Engineer: A lone phenylalanine on a helix stands out among the strands and loops of the site on our target, a DUF3305 domain-containing protein from Oceanospirillaceae. The binder is a 126-residue nanobody, numbered sequentially rather than by an antibody scheme.

The target sequence is: MDLQKTADVWPMQVALLAETVEVNGWESLRWKIKELRPDQLMESGYTDVALELHKDERTAYRFNLNSKQPHLFVLCQEDELGEELTPVHITASQDDAASFMDGEHQLIELPMPAAVQCWIDVYLGVHGELIDEGKKKKKGRGRSSGR

The starting design is: EVQLVESGGGLVQAGDSLRLSCTASGRISLSSAVAWFRQAPGKEREFVSVIRLFNGKTDYADSVRGRFSISADSAKNTVYLQMNSLKPEDTAVYYCAVGFSSPGGRLYQASGYYHWGQGTQVTVSS

The two are predicted to dock like this:
Amino acid sequence: MDLQKTADVWPMQVALLAETVEVNGWESLRWKIKELRPDQLMESGYTDVALELHKDERTAYRFNLNSKQPHLFVLCQEDELGEELTPVHITASQDDAASFMDGEHQLIELPMPAAVQCWIDVYLGVHGELIDEGKKKKKGRGRSSGR
Amino acid sequence: EVQLVESGGGLVQAGDSLRLSCTASGRISLSSAVAWFRQAPGKEREFVSVIRLFNGKTDYADSVRGRFSISADSAKNTVYLQMNSLKPEDTAVYYCAVGFSSPGGRLYQASGYYHWGQGTQVTVSS
């Protein structure tokens, strides 16, 4: 709990909740975000994460904020027995979140709180937004190993 | 996408020191843990040390505690392993690895890490 909120890092705490749901007549567990706290209270069941902003992800942040429902993406890891799920990463970039999808992780989305939306807007204003389509075209196809 | 390059290995005498470096090609998230593992010939890869970037907390295998020290320089995207009082049993290929700073117990296991360097050889002669 030593991190402080800055213009590009926001320490948060996340708690998960398992809900029993019925799918095709069968009970199943669905994990969801119980709570995302912007402060660092010492409480059982919460995991520390840091929401980071990076200049090279600015296009992804703008895309997210312009959507009908801006979201945060919480990447979670199963324990070795597959019985518990732990938050390990939070991001405002879908591209960032997608880079960790490997079958051993689960992605949980939640609506982005208004305060976080404002914080990201300030960041984009300070660092200058990437020009939407005015960015010099990078070989989107001629790019080497693309991504 | 992130590439890790280790350096600083070599041949030394027992009792000597070495400092290994692990430099990342891009930014490493604060959600990450960076660890050193080592593998001697014919043995399994074993945990050596870890630093959690979120809060800077470190931990060590019992076999190296008090002799090795891990640190990070975020400005250079580099993690260091200072190895003091080296012993012949420290001879191995040392790997750096990046994974999540998970409290769930995978921090000390190679399976918890998703980016790996190519390794650097450390040889300690008697």
């Amino acid at each position: 709990m030593d991190l402080q909120k800055t213009a590009d890092v926001w320490p948060m705490q996340v708690a998960l909740l398992a809900e029993t749901v019925e799918v095709n007549g069968w009970e199943s567990l669905r994990w969801k975000i119980k709570e995302l706290r912007p402060d660092q209270l010492m409480e059982s069941g919460y995991t520390d994460v840091a929401l980071e902003l990076h200049k090279d992800e600015r296009t992804a942040y703008r895309f997210n904020l312009n959507s009908k429902q801006p979201h945060l993406f919480v990447l979670c890891q199963e324990d070795e027995l597959g019985e518990e799920l732990t938050p390990v990463h939070i991001t405002a970039s879908q591209d960032d979140a997608a880079s960790f999808m490997d079958g051993e992780h689960q992605l949980i989305e939640l609506p982005m709180p208004a305060a976080v939306q404002c914080w990201i807007d300030v960041y984009l204003g300070v660092h200058g937004e990437l020009i939407d389509e005015g960015k010099k075209k990078k070989k989107g196809r001629g790019r080497s190993s693309g991504r | 996408e992130v590439q890790l390059v280790e350096s600083g290995g070599g041949l030394v005498q027992a009792g000597d020191s070495l400092r290994l470096s692990c430099t990342a090609s891009g930014r490493i998230s604060l959600s990450s843990a960076v660890a050193w593992f080592r593998q001697a010939p014919g043995k399994e890869r074993e945990f050596v040390s870890v630093i959690r970037l979120f809060n800077g907390k470190t931990d060590y295998a019992d076999s190296v505690r008090g002799r090795f020290s891990i640190s990070a320089d975020s400005a250079k995207n580099t993690v260091y392993l200072q190895m003091n009082s080296l012993k012949p049993e420290d001879t191995a290929v040392y790997y750096c690895a990046v994974g999540f700073s998970s409290p769930g117990g995978r921090l000390y296991q190679a399976s918890g890490y998703y980016h790996w360097g190519q390794g650097t050889q450390v040889t300690v002669s008697s």

What kind of evidence do we have?

Analyst: Every structure and outcome here is a model's computed picture of the interface, and none is a laboratory measurement.

Engineer: How does R27T, in the binder's CDR1, compare with the start?

Analyst: It is computed to be unfavorable. A long, positive side chain becomes a short, neutral one, but neither design settles into a reliable position on the target, so contacts cannot explain the difference.

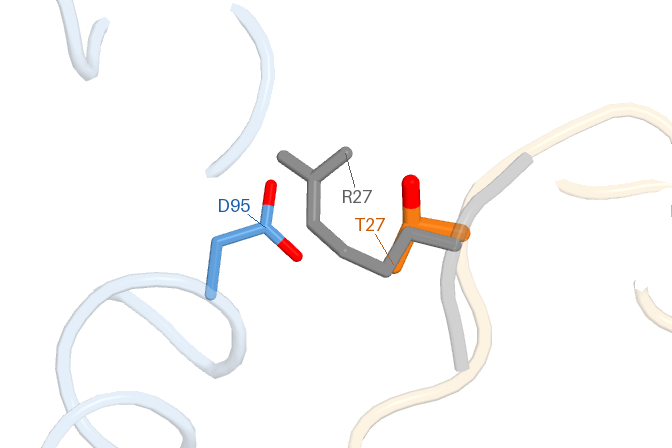
R27T is shown near target D95, with the old binder laid onto the new pose, the old side chain in gray, the new one in orange and the target in blue. Dashes in these pictures mark polar contacts in a single prediction; the description keeps to bonds found in a majority of the models.

Engineer: What about S29P, in the same loop?

Analyst: Predicted binding is weaker. Proline restricts the backbone and removes a hydroxyl, but with the binder's placement uncertain before and after, the cause stays open.

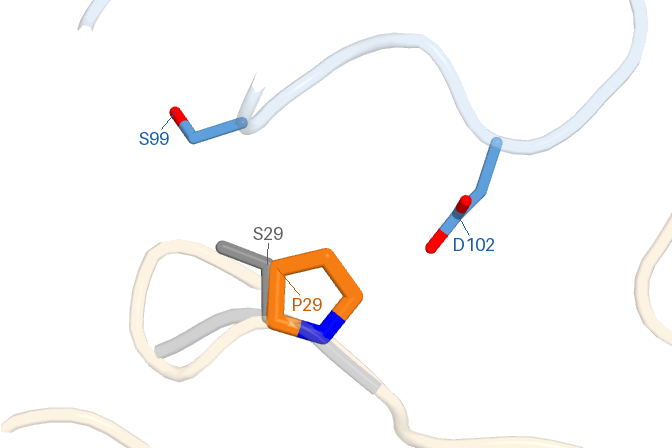
S29P appears with target S99 and D102, with the old binder laid onto the new pose.

Engineer: In CDR3, what does Q109L do?

Analyst: It is expected to hurt. Trading an amide for a hydrophobic side chain leaves the binder without a dependable docking position, so there are no contacts to interpret.

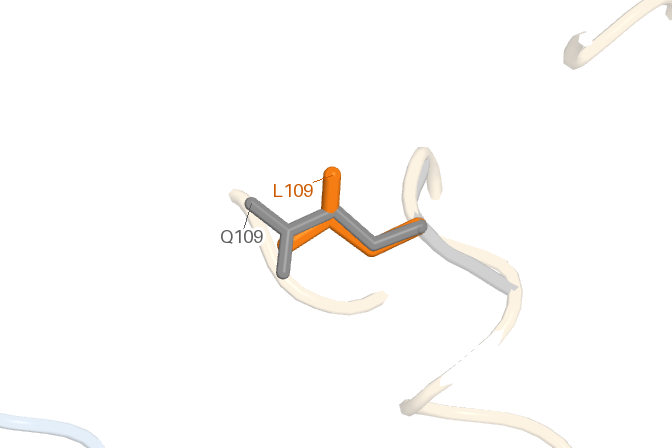
Q109L is shown with the old binder laid onto the new pose and no target residue near enough to draw.

Engineer: And S111N, a little further along CDR3?

Analyst: That substitution is predicted to diminish binding. Asparagine is a larger polar residue than serine, but the complex is too uncertain to say why that matters. The starting design remains the running best.

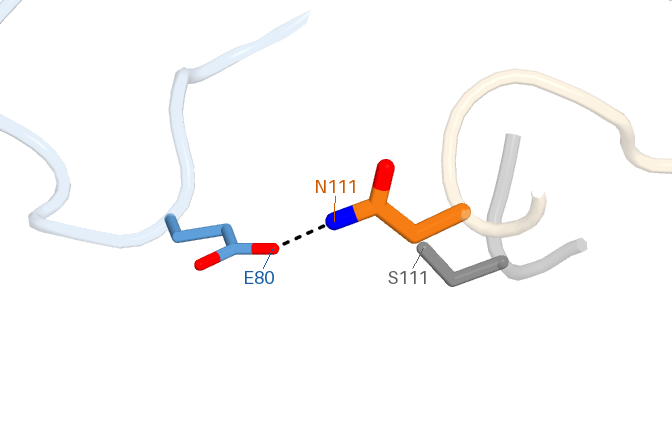
S111N is shown with target E80.

Engineer: How does the CDR3 substitution F100W fare?

Analyst: It is predicted to boost binding greatly, and this mutant becomes the running best. With phenylalanine the binder has no clear placement, whereas with tryptophan it docks in a defined way. Binder W100 rests against target L75, V88, H89 and the helical phenylalanine, which happens to be F100 in its own chain. It also forms a hydrogen bond to target H105.

Tryptophan offers a broader ring system than phenylalanine, plus an NH donor. The likely reading is that it both covers this largely hydrophobic patch and gains a polar link that sets its orientation.

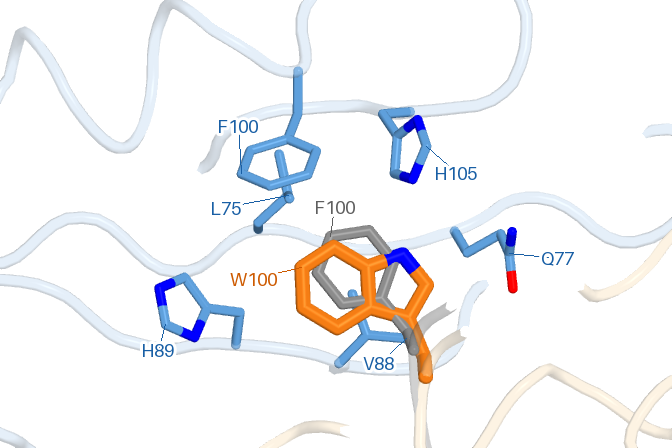
Binder F100W is shown among target L75, Q77, V88, H89, F100 and H105.

Engineer: With W100 carried forward, what happens with L30K in CDR1?

Analyst: Predicted binding is far weaker. Binder L30 lies against target L3, V9, A50 and E52, with a backbone hydrogen bond to E52. With lysine, the defined docking disappears. Lysine might seem a good partner for that glutamate, but the other neighbors are nonpolar, and placing a charge among them is probably costly. Leucine stays.

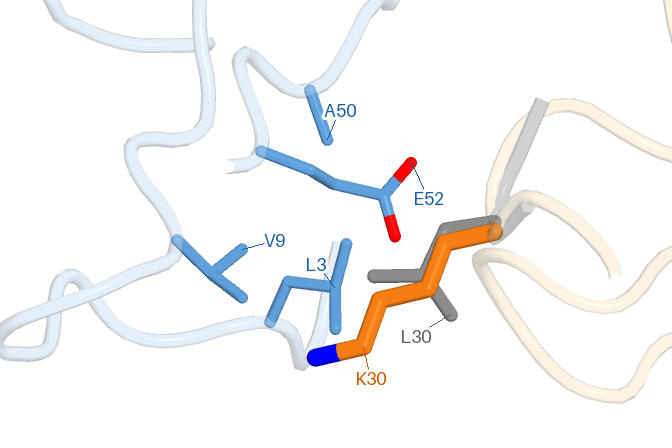
L30K is laid onto the earlier design's pose, beside target L3, V9, A50 and E52.

Engineer: What is the result for P103L, in CDR3?

Analyst: It is computed to be favorable, and it joins F100W in the running best. The proline only grazes target Q77, while the leucine settles against target T86 and V88. Next door, binder S102 gains a hydrogen bond to the backbone of target P87. Leucine's longer reach plausibly suits this strand surface, and removing the proline ring may also let the loop adjust. This mutant cannot separate those effects.

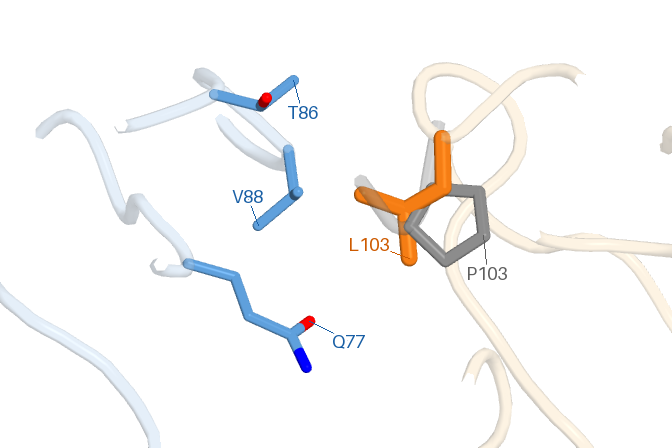
P103L is shown with target Q77, T86 and V88.

Engineer: How about Y114V, toward the end of CDR3?

Analyst: Predicted binding is about the same. Binder Y114 leans on target F100, and the smaller valine keeps no consistent contact with the target. That aromatic pairing therefore seems to contribute little in this design. The running best keeps its tyrosine.

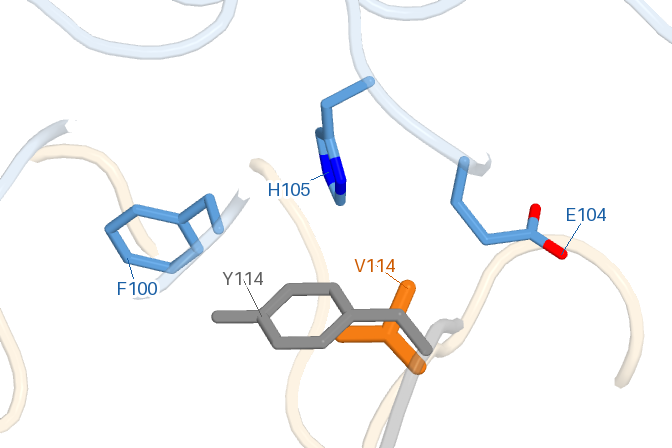
Y114V is shown with target F100, E104 and H105.

Engineer: Returning to binder position 111, what does S111D do?

Analyst: It is computed to be roughly neutral, so serine is retained. The serine hydrogen-bonds to target E80, whereas aspartate puts a negative charge near that negative side chain. One would expect a penalty, and the contacts do not explain its absence. Perhaps the target loop carrying E80 can move aside.

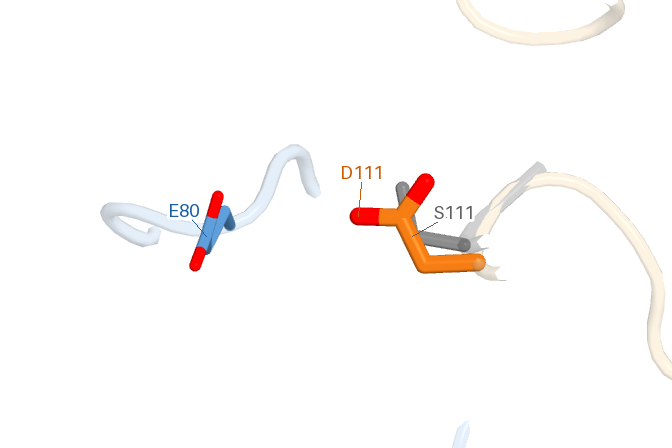
S111D appears beside target E80.

Engineer: And R27I, back in CDR1?

Analyst: It is expected to hurt badly. In the running best, binder R27 lies against target H54, hydrogen-bonds to it and forms a salt bridge with target D56. The isoleucine mutant has no trustworthy placement. Its hydrocarbon side chain supplies neither charge nor hydrogen bonds, which probably makes it a poor match for this acidic target loop.

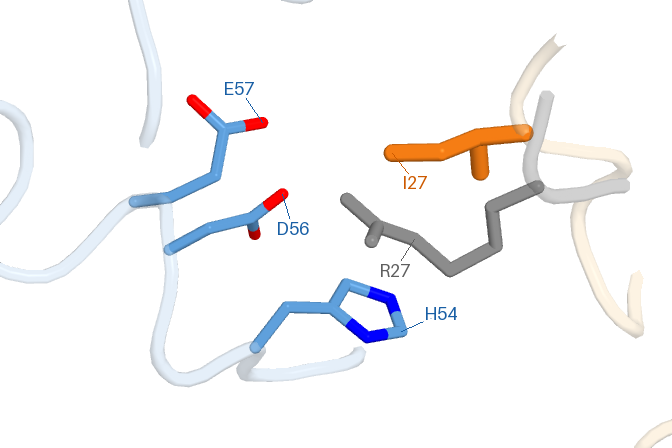
R27I is laid onto the earlier design's pose, near target H54, D56 and E57.

Engineer: What does R106M do in CDR3?

Analyst: It leaves predicted binding essentially unchanged and is not carried forward. Binder R106 only brushes target Q77, E78 and D79, and methionine just skims Q77. An arginine apparently adds little merely by being near acidic residues, in contrast to the closely engaged one at binder position 27.

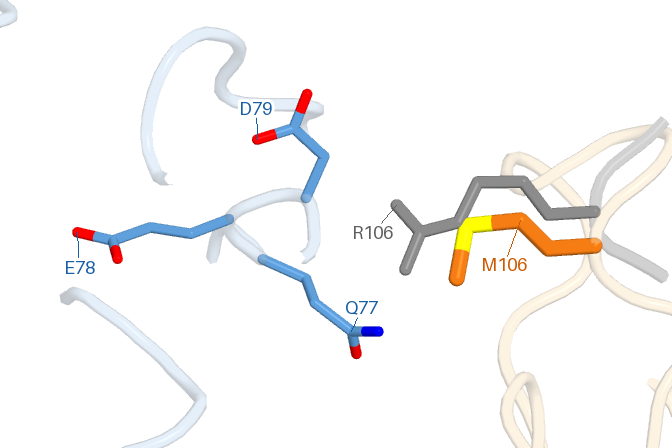
R106M is shown with target Q77, E78 and D79.

Engineer: How does the CDR1 mutant L30N compare?

Analyst: It is computed to be strongly unfavorable. In the running best, binder L30 nestles against target V9 and E52 and keeps its backbone hydrogen bond to E52. With asparagine, the binder's position becomes uncertain. Both asparagine and lysine could in principle make a backbone bond, so their shared result suggests that leucine's hydrophobic side chain is what counts.

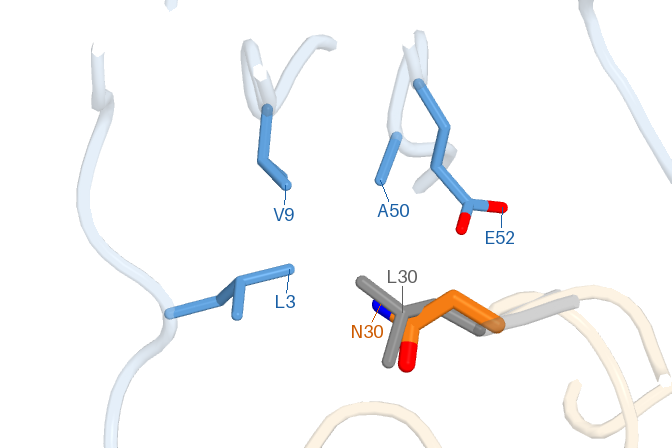
L30N is laid onto the earlier design's pose, with target L3, V9, A50 and E52.

Engineer: What about an aromatic residue at binder position 27, R27Y?

Analyst: It is predicted to diminish binding sharply. Arginine's links to target H54 and D56 give way to a complex with no settled arrangement. Tyrosine can stack on a histidine and donate a hydrogen bond, but it cannot form a salt bridge, so size and polarity alone seem insufficient.

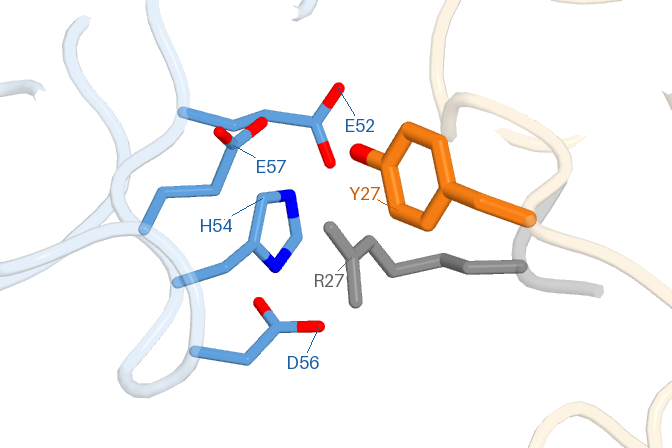
R27Y is laid onto the earlier design's pose, beside target E52, H54, D56 and E57.

Engineer: And an amide there, R27N?

Analyst: Predicted binding is much weaker, and arginine stays. Again no reliable docking replaces the contacts with target H54 and D56. Threonine, isoleucine, tyrosine and asparagine differ widely, but all lack a positive charge on a long, flexible arm, which is probably what this position needs.

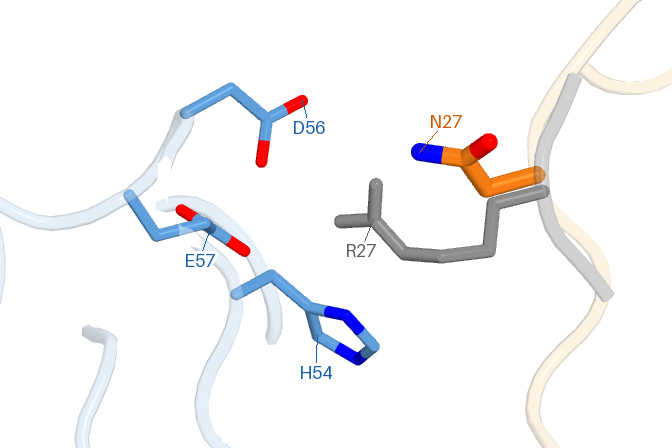
R27N is laid onto the earlier design's pose, with target H54, D56 and E57.

Engineer: What comes of S102R, in CDR3?

Analyst: That substitution is expected to hurt severely. Binder S102 hydrogen-bonds to the backbone of target P87, and with arginine the binder can no longer be placed with any certainty. A serine must sit close to a strand to reach its backbone, so there may be no room for a much larger, charged residue.

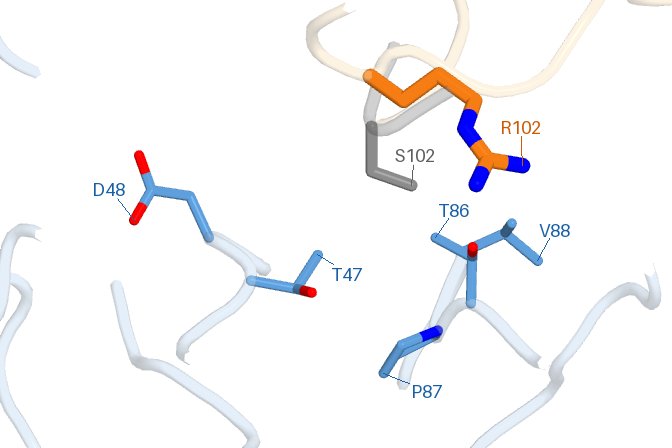
S102R is laid onto the earlier design's pose, among target T47, D48, T86, P87 and V88.

Engineer: How does S31N, in CDR1, turn out?

Analyst: It is expected to help, and this mutant becomes the running best. Binder S31 touches target H89 and hydrogen-bonds to it. Asparagine keeps both interactions, extends to target V49 and A50, and adds a hydrogen bond to the A50 backbone. Its amide can donate and accept at once, which plausibly lets it bridge these strands.

Elsewhere, binder R106 now meets target D79 and binder Y114 meets target H105, while binder F54 loses contact with target Q40. Some of the effect may come from this wider adjustment.

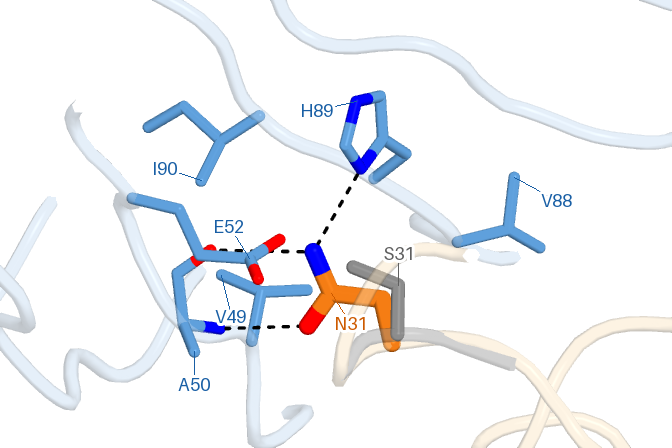
S31N is shown with target V49, A50, E52, V88, H89 and I90.

Engineer: Which design is best overall?

Analyst: It is S31N+F100W+P103L, with a confidently modelled interface and far stronger predicted binding than the start.

Its sequence is: EVQLVESGGGLVQAGDSLRLSCTASGRISLNSAVAWFRQAPGKEREFVSVIRLFNGKTDYADSVRGRFSISADSAKNTVYLQMNSLKPEDTAVYYCAVGWSSLGGRLYQASGYYHWGQGTQVTVSS

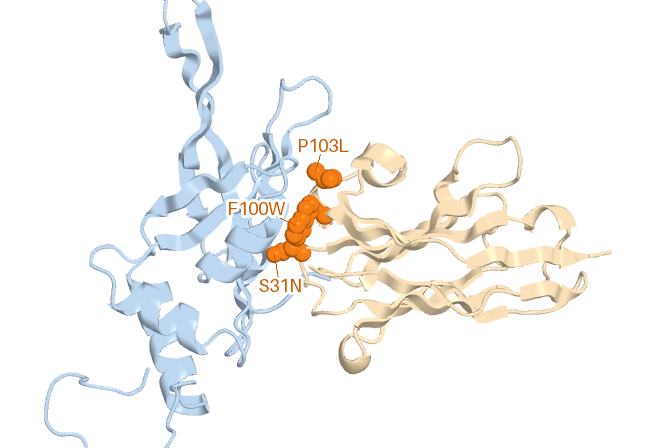
The whole final complex is shown with the target in pale blue, the binder in pale orange and the side chains of S31N+F100W+P103L as orange spheres.

Engineer: So what does this target want from a binder?

Analyst: The predictions favor hydrophobic anchors flanked by well-placed polar groups. In CDR3, that means tryptophan at 100 for the patch around target L75, V88 and F100, leucine at 103 against target T86 and V88, and a small serine at 102 reaching the target backbone. In CDR1, they favor arginine at 27 for target H54, D56 and, in the final design, E57, along with leucine at 30 against target V9 and asparagine at 31 between target A50 and H89.

Binder S29 hydrogen-bonds to target E52, and binder F54 in CDR2 covers target L3 and D48 through A50, though no mutant of a docked design tests either. Binder positions 106, 111 and 114 look more forgiving, each tolerating a substitution once the binder is docked. The predictions argue against neutral residues at binder position 27, polar or charged ones at 30, and a bulky, charged side chain at 102.